# Side-chain edits to a minibinder against PhnF

The binder covers two exposed β-strand edges, and the largely hydrophobic surface between them, on the phosphonate metabolism transcriptional regulator PhnF from Bradyrhizobium. All structures and effects on binding described here are computed, not measured.

Target sequence: GEPHGRLIEASDDVATRELARELGLKAGAPLVRIEAIRLADRTPICVSTTWLSAELFPGAGEVFAATRSMTKLLEHYGVRDYSRGATRITAGIVDATDAARLDLPLGRPILVVDATDHDLAGKPLVTKHSRFAAERVEFLVENG

Starting binder, 73 residues: NFDGLTVTITVFYDEETGRENLVIEITAEDDVRFRIRIIVSFDEDTGEIHVKIIITVYDDDDVIEYTIDVTLN

A model of the two together, with the target as the first chain:
């Protein structure tokens, strides 16, 4: 079946040391956190957490709820061109929280994907932490 | 590595789970054409995770393909 997205939650957050580094912000900076699940038919395939600067993207939670699209969200704030930095993929065993969200038995494999998108000047815009049910997808990273 | 594309593959032991984890790090310049496919299977009998990584790089009309197979315990 075709995958489709469902918003779980949009909320306020604050930058940890690690998130601040990824987003070029100071620790404690206000963030918007967006949690979403993607399903193929009725089967969960991915749970993702996305962080954006609340200062650069004020009200992004409401904008995402309306657009259901990160691309359209970025266009709303005038960002049309962006590039991906390094992509980090970890394959391992699913933890209990992700197993429950993805309807997986304990002990099954997970793919954790971390990526940060930047504008053309190299400024970080959005960082995403995605967890894929590894046995249900073939994961693809491509350019061009 | 290929010109403008870096793929780093490392295996780490996770003490909390008692299992090995595979980390793949991909960095590419905007003009490099590539495709990386990651295929994961789980052996219920052995508890092993099998990860196949297929890297395809497109250089004009040439296609260069690398395959890496990793087993995690």
């Amino acid at each position: 079946g075709e995958p489709h997205g469902r918003l779980i939650e949009a909320s306020d957050d604050v930058a940890t040391r690690e998130l601040a580094r990824e987003l070029g912000l100071k620790a404690g900076a206000p963030l918007v956190r967006i949690e979403a699940i993607r399903l193929a038919d009725r089967t969960p395939i991915c749970v993702s957490t996305t962080w954006l600067s609340a200062e650069l993207f004020p009200g992004a939670g409401e904008v995402f709820a309306a657009t259901r699209s990160m691309t359209k969200l970025l266009e709303h704030y005038g960002v049309r061109d962006y590039s991906r930095g390094a992509t980090r993929i970890t394959a391992g065993i699913v933890d209990a929280t992700d197993a429950a969200r993805l309807d997986l038995p304990l002990g099954r494999p997970i793919l954790v994907v971390d990526a940060t998108d930047h504008d053309l000047a190299g400024k970080p815009l959005v960082t995403k932490h995605s967890r894929f049910a590894a046995e249900r997808v073939e994961f693809l990273v491509e350019n061009g | 590595n290929f010109d403008g594309l870096t793929v780093t593959i490392t295996v780490f032991y996770d003490e909390e789970t008692g299992r090995e984890n595979l980390v793949i790090e991909i960095t590419a310049e905007d003009d490099v054409r590539f495709r990386i496919r990651i295929i994961v299977s789980f052996d219920e009998d052995t508890g092993e995770i099998h990860v196949k990584i297929i890297i395809t790089v497109y250089d004009d009309d040439d296609v260069i393909e690398y395959t890496i197979d990793v087993t995690l315990n």

Binder strand 2 pairs with the target's backbone at Thr87, Ile89 and Ala91, while strand 3 pairs with Phe139, Val141 and Asn143. Below, residues numbered up to 73 belong to the binder and higher numbers to the target. Each round modifies the template, the best design so far, and is compared with it.

## Round 1: I24V/F34E/R37M

Binder Ile24, on strand 2, pairs with the backbone of target Ile89. On strand 3, Phe34 covers Val141, Glu142 and Asn143, and Arg37 forms a salt bridge with Glu138.

Predicted affinity falls sharply, and the variant cannot be placed reliably on the target. Losing aromatic packing and a salt bridge while adding negative charge near Glu142 may be responsible, but the individual effects are not separated.

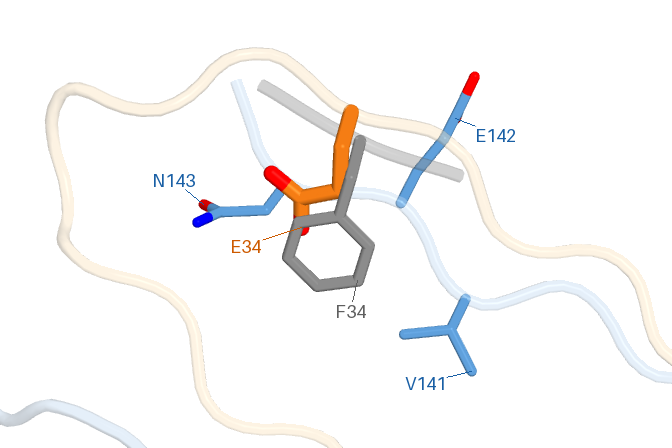
F34E with target Val141, Glu142 and Asn143, showing the old side chain in gray, the new in orange and target residues in blue. In every panel, a dashed line is a polar contact in that particular model; a bond that most other predictions lack is treated as absent in the text.

## Round 2: R33L

Binder Arg33 lies in the loop before strand 3 and only grazes target Asn143. The variant scores below the template. Leu33 makes similarly marginal contact with Asn143 and Gly144, so the contacts do not explain the loss.

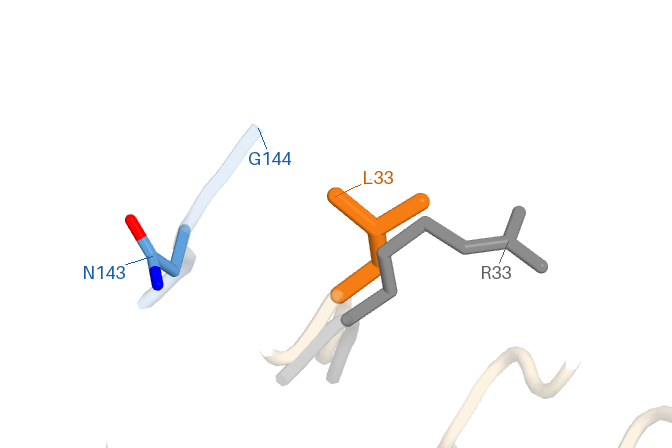
R33L beside target Asn143 and Gly144.

## Round 3: I38Q

Binder Ile38, on strand 3, nestles against target Ile89, Leu111 and Phe139 and pairs with the backbone of Phe139. With glutamine here, predicted binding is much weaker. No dependable binding mode emerges, probably because this hydrophobic patch cannot replace the hydrogen bonds to water that an amide gives up on burial.

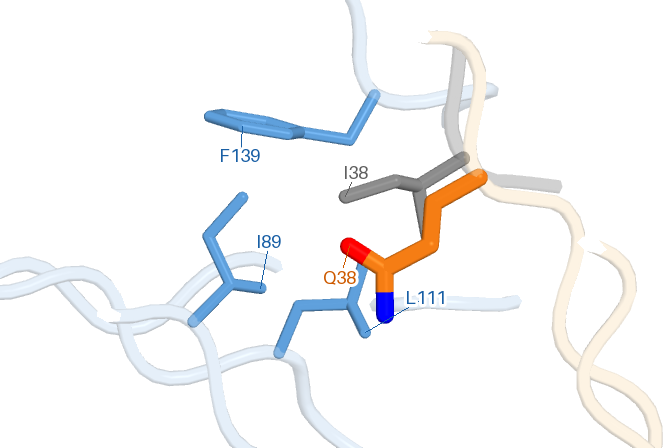
I38Q among target Ile89, Leu111 and Phe139.

## Round 4: L22I

Binder Leu22 joins strand 2 to target Ala91 through backbone hydrogen bonding. The modelled interface deteriorates markedly with this edit.

Ile22 loses that pairing and only brushes Ile89, Thr90 and Ala91. Binder Asn21 gains a hydrogen bond to Ala91 and Val23 meets Thr90, but Arg19 loses its packing against Ile93, as do Phe42 and Glu44 against Arg108. Leucine's particular shape may be needed to seat the strand, since even its isomer disturbs distant contacts.

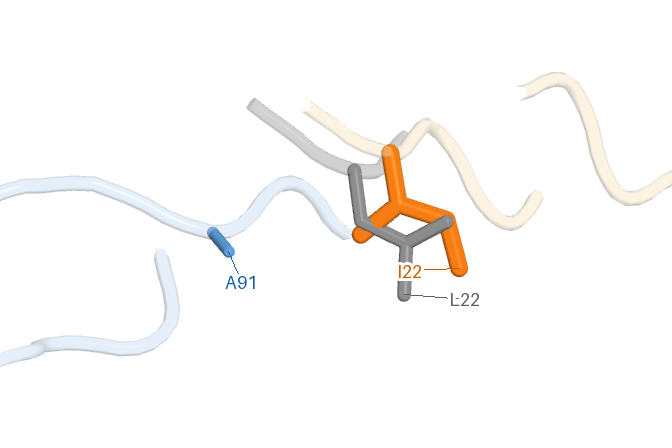
L22I next to target Ala91.

## Round 5: L22T/I36M/V51W

Binder Leu22 and Ile36 pair with the backbone of target Ala91 and Val141, respectively, while Val51 on strand 4 scarcely reaches Ala91. The combination scores far below the template and yields no well-defined complex. Replacing Leu22 is a plausible cause given round 4, although methionine or the bulky tryptophan could also disrupt packing.

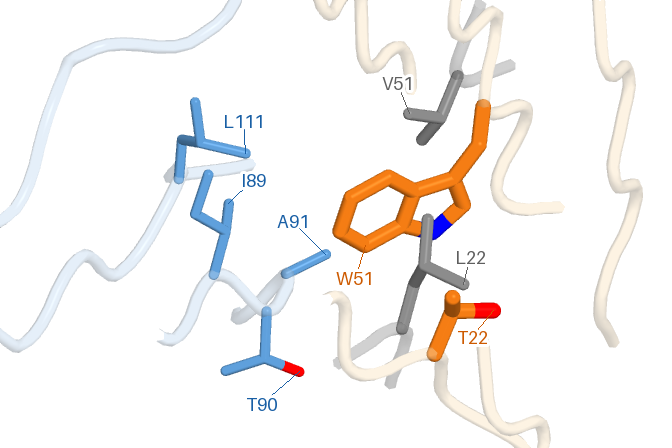
V51W and L22T with target Ile89, Thr90, Ala91 and Leu111.

## Round 6: R33I/R35M/L72H

Binder Arg33 sits at the fringe of target Asn143. Arg35, on strand 3, lies against Leu140 and forms a salt bridge with Glu142, and Leu72 on strand 5 rests on Ala91.

These edits are predicted to impair binding severely, leaving the binder's position uncertain. Removing positive charge near an acidic strand or putting polar histidine against Ala91 might contribute, but neither is tested alone here.

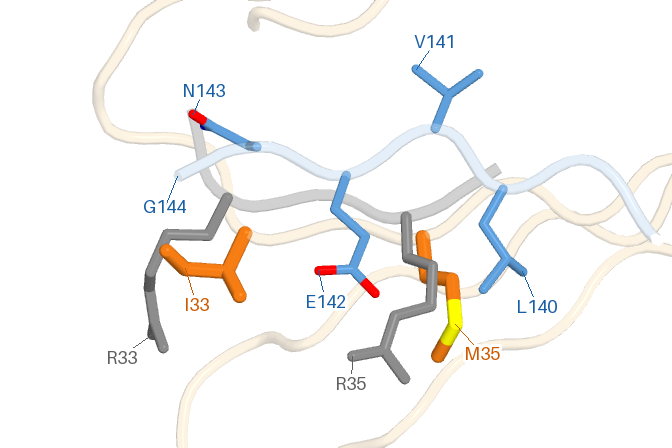
R35M and R33I along target Leu140 to Gly144.

## Round 7: I9Y

Binder Ile9, on strand 1, has no persistent contact with the target. Predicted affinity rises with tyrosine, and I9Y enters the template. Tyr9 makes no lasting contact either. An indirect effect on the binder's own sheet is possible, but the interface contacts offer no explanation.

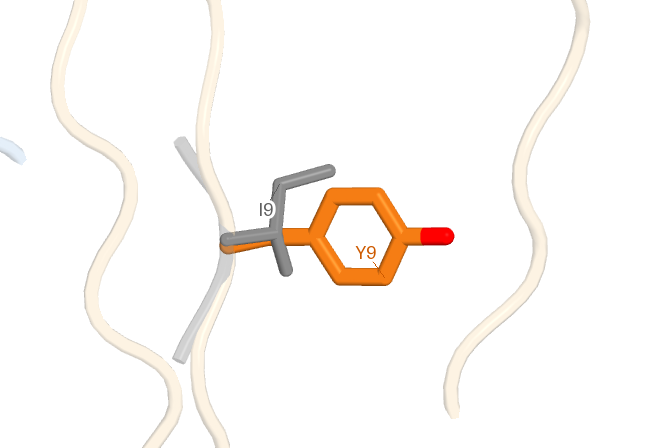
I9Y, with no target residue near enough to be drawn.

## Round 8: R19Y/F34N/I36W

Binder Arg19, on strand 2, leans on target Ile93. Phe34 covers Val141 to Asn143, and Ile36 pairs with Val141. Predicted binding is far weaker for this variant.

Tyr19 still meets Ile93, and Trp36 adds packing against Thr87, Ile89 and Val141. Asn34 hydrogen-bonds to Asn143 but no longer covers Val141 or Glu142. Binder Ile26 also loses Val141, and Glu29 and Asp30 lose their hydrogen bonds to Asn143. The indole may crowd its neighbours, or the loop may need Phe34 for support.

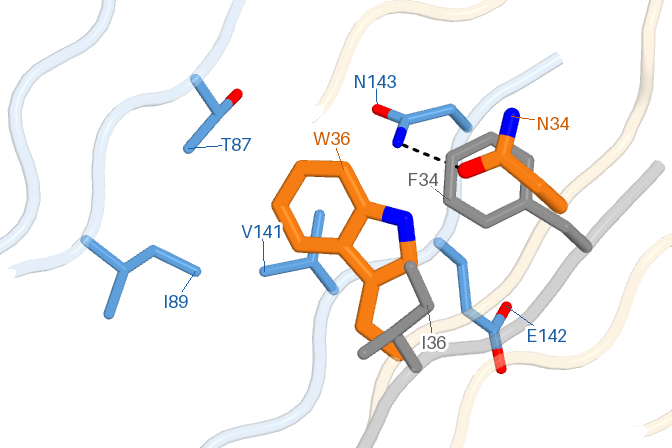
I36W and F34N with target Thr87, Ile89 and Val141 to Asn143.

## Round 9: L22Q/R35P/R37E

Binder Leu22 pairs with target Ala91, while Arg35 and Arg37 form salt bridges with Glu142 and Glu138. The modelled interface deteriorates drastically, and no credible bound arrangement remains. Any of the edits could contribute: position 22 is already sensitive, proline tends to distort β-strands, and Glu37 would face a like charge.

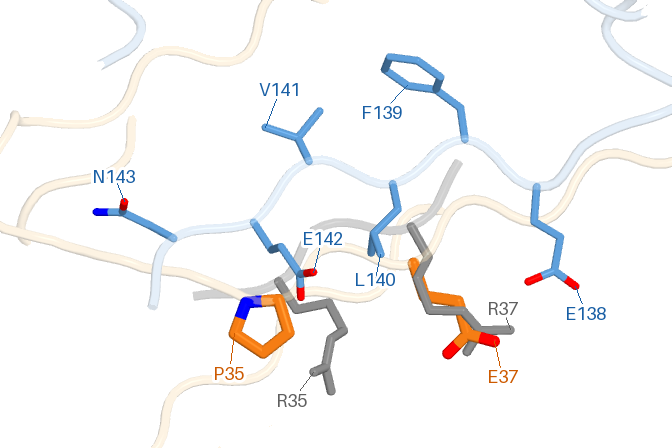
R35P and R37E laid onto the template's pose, beside target Glu138 to Asn143.

## Round 10: I36V

Binder Ile36 engages target Val141 through the backbone of strand 3. The variant scores about level with the template and is not adopted. Val36 preserves the pairing, which suggests that a smaller β-branched residue supports the strand equally well.

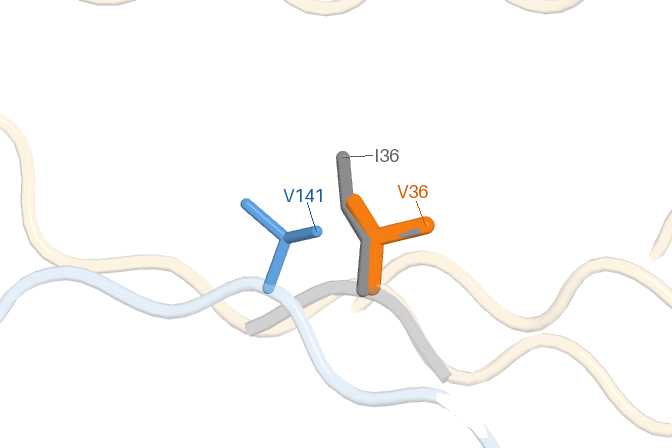
I36V opposite target Val141.

## Round 11: I38V

This edit shortens binder Ile38, which contacts target Ile89, Leu111 and Phe139. Predicted affinity is essentially unchanged, and the template keeps isoleucine.

Val38 retains the backbone pairing with Phe139 but packs only against Leu111, while binder Ile24 picks up contact with Ile89. Set beside I38Q, this suggests that hydrophobic character matters more here than exact size.

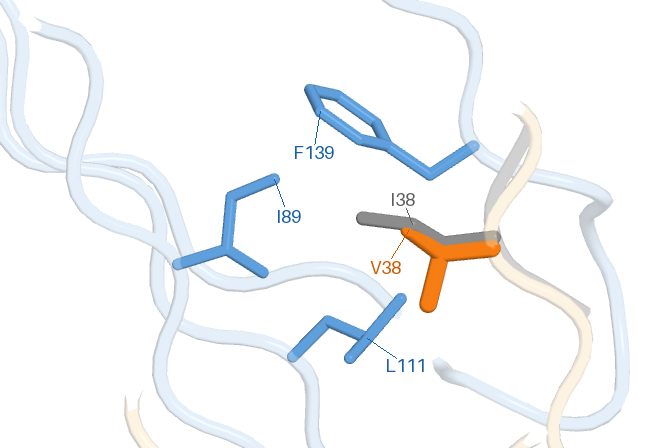
I38V with target Ile89, Leu111 and Phe139.

## Round 12: T6D/V23L/T27S

Binder Thr6, on strand 1, makes no consistent target contact. On strand 2, Val23 rests against target Arg88 and Thr27 just reaches Ala86. The edits are predicted to improve binding, and all three join I9Y in the template.

Ser27 now packs against Ala86, and binder Phe12 gains contact with Thr90. Leu23 only skims Arg88 to Thr90, and Asp6 remains unengaged. The smaller serine may let the strand settle closer, but the gain cannot be assigned to one edit.

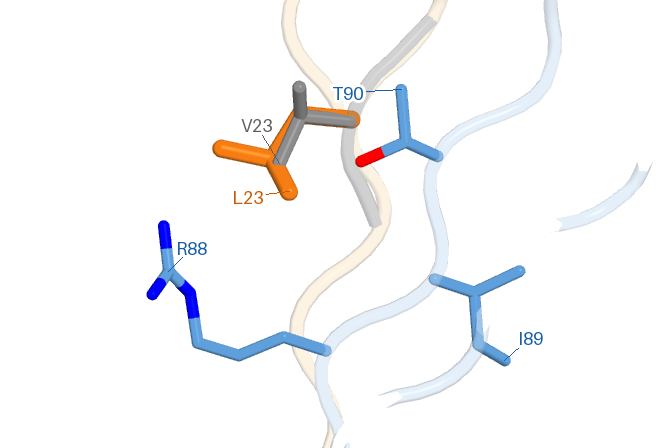
V23L beside target Arg88, Ile89 and Thr90.

## Round 13: D30P/R35A/I39K

The backbone of binder loop residue Asp30 hydrogen-bonds to target Asn143. On strand 3, Arg35 contacts Leu140 and pairs its charge with Glu142, and Ile39 lies against Glu138.

Predicted binding is about as strong as before, so the template stands. Pro30 keeps the hydrogen bond, and Lys39 packs against Glu138 without a salt bridge. Ala35 gives up the arginine's interactions, which are apparently either dispensable or offset by the other edits.

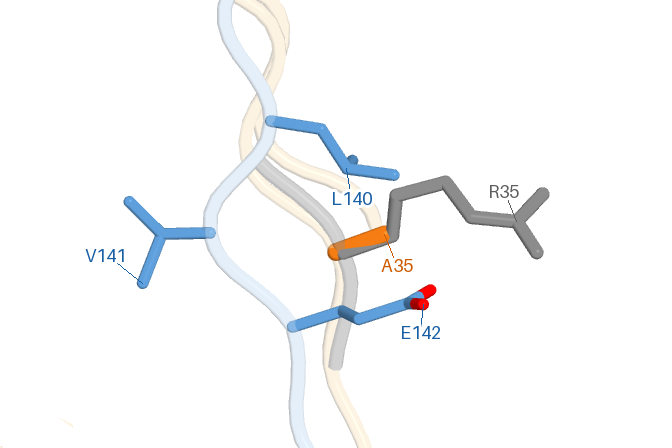
R35A with target Leu140, Val141 and Glu142.

## Round 14: I36V

Binder Ile36, still paired with target Val141, is now shortened in the template from round 12. The edit is predicted to have little effect on binding and is not kept. Val36 maintains the pairing, which probably matters more than the hydrogen bond lost between binder Glu29 and target Asn143.

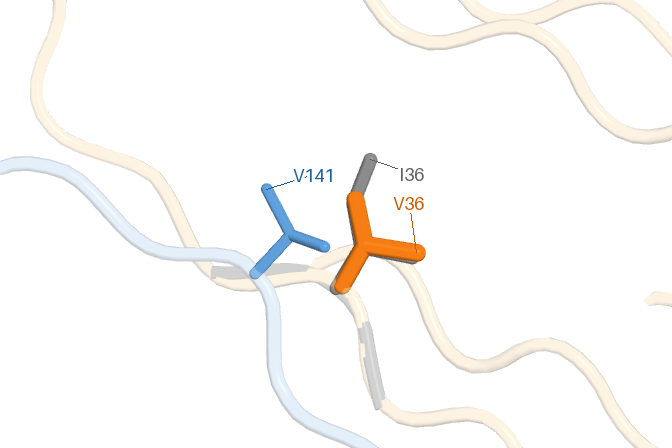
I36V next to target Val141.

## Round 15: R35A/I36V/I38V

These edits trim binder strand 3, where Arg35 meets target Leu140 and Glu142, Ile36 pairs with Val141, and Ile38 contacts Ile89, Leu111 and Phe139. The variant scores on a par with the template, which is retained.

Both valines keep their backbone pairing, and binder Arg37 gains contact with Leu140. The Glu142 salt bridge, part of the packing at position 38 and the bond from Glu29 to Asn143 disappear. Intact strand pairing seems to make these smaller side chains tolerable.

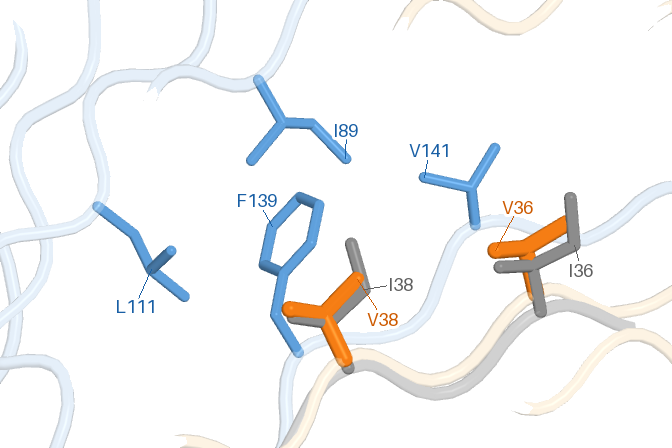
I38V and I36V with target Ile89, Leu111, Phe139 and Val141.

## Round 16: I38V

Binder Ile38, against target Ile89, Leu111 and Phe139, is edited alone in the current template. Predicted affinity holds steady, and the edit is not carried forward. Val38 keeps the Leu111 contact and Phe139 pairing. Binder Ile24 gains no packing this time, so its extra contact in round 11 is probably not why valine is tolerated.

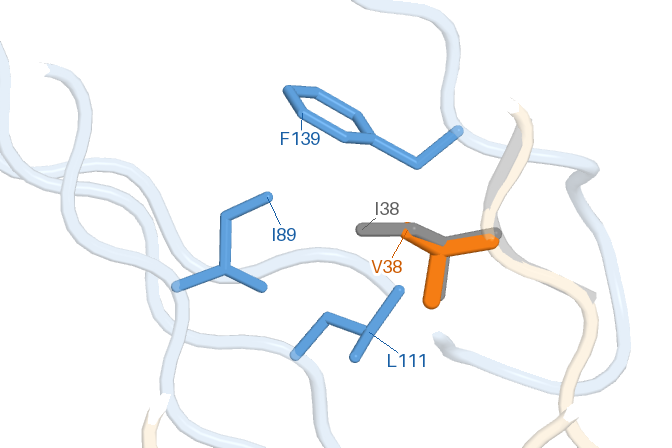
I38V facing target Ile89, Leu111 and Phe139.

## Round 17: D30P

Binder Asp30 reaches target Asn143 through its backbone. The modelled interface neither improves nor deteriorates appreciably, leaving the template unchanged. Pro30 makes the same hydrogen bond, presumably through its carbonyl, because proline has no amide hydrogen to donate.

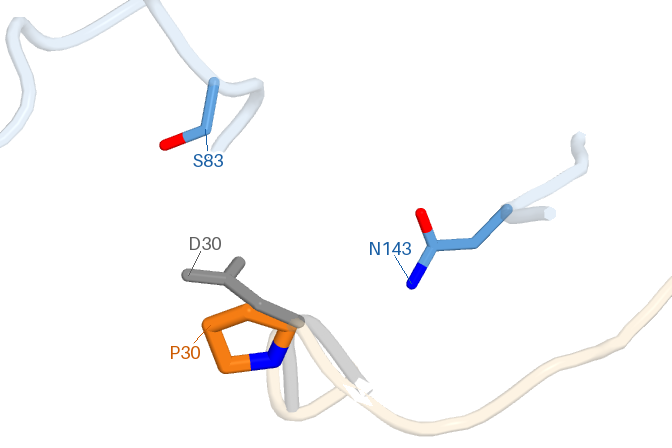
D30P with target Ser83 and Asn143.

## Round 18: R35A

Binder Arg35 lies along target Leu140 and forms a salt bridge with Glu142. With alanine, predicted binding is much the same, and the template keeps arginine. Ala35 has only glancing contact with Leu140 to Glu142. The salt bridge evidently adds little, perhaps because water solvates both charges well when they are apart.

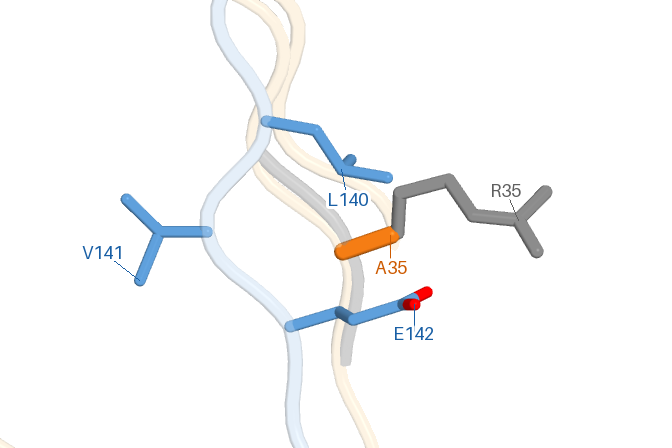
R35A opposite target Leu140, Val141 and Glu142.

## The final design and what the predictions favor

The best design carries T6D/I9Y/V23L/T27S. It scores far above the starting binder, and its interface is predicted with confidence.

Final sequence: NFDGLDVTYTVFYDEETGRENLLIEISAEDDVRFRIRIIVSFDEDTGEIHVKIIITVYDDDDVIEYTIDVTLN

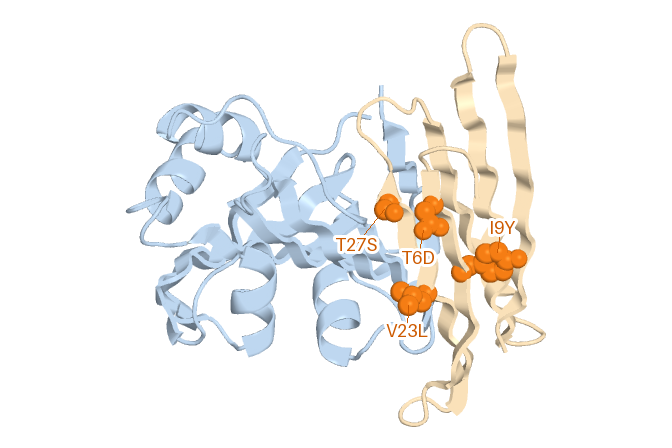
The final complex, with the target in pale blue, the binder in pale orange and side chains that differ from the start as orange spheres.

The predictions favor a binder that pairs with both target strand edges, through positions 22, 24 and 26 on one side and 34, 36 and 38 on the other. They prefer leucine at 22 and a hydrophobic residue, isoleucine or valine, at 38. Either also serves at 36. The best design keeps Ile24, Ile26, Phe34 and Arg37, along with Val40, Phe42 and Ile49 around target Pro109, though none is tested alone. Tyr9 and the combination of Asp6, Leu23 and Ser27 are favored despite little direct contact.

Pro30 and Ala35 are tolerated, whereas the predictions argue against isoleucine at 22, glutamine at 38 and leucine in place of Arg33. Polar residues at 34, proline at 35, methionine or tryptophan at 36 and replacements for Arg37 also merit caution, although that evidence comes only from combined edits.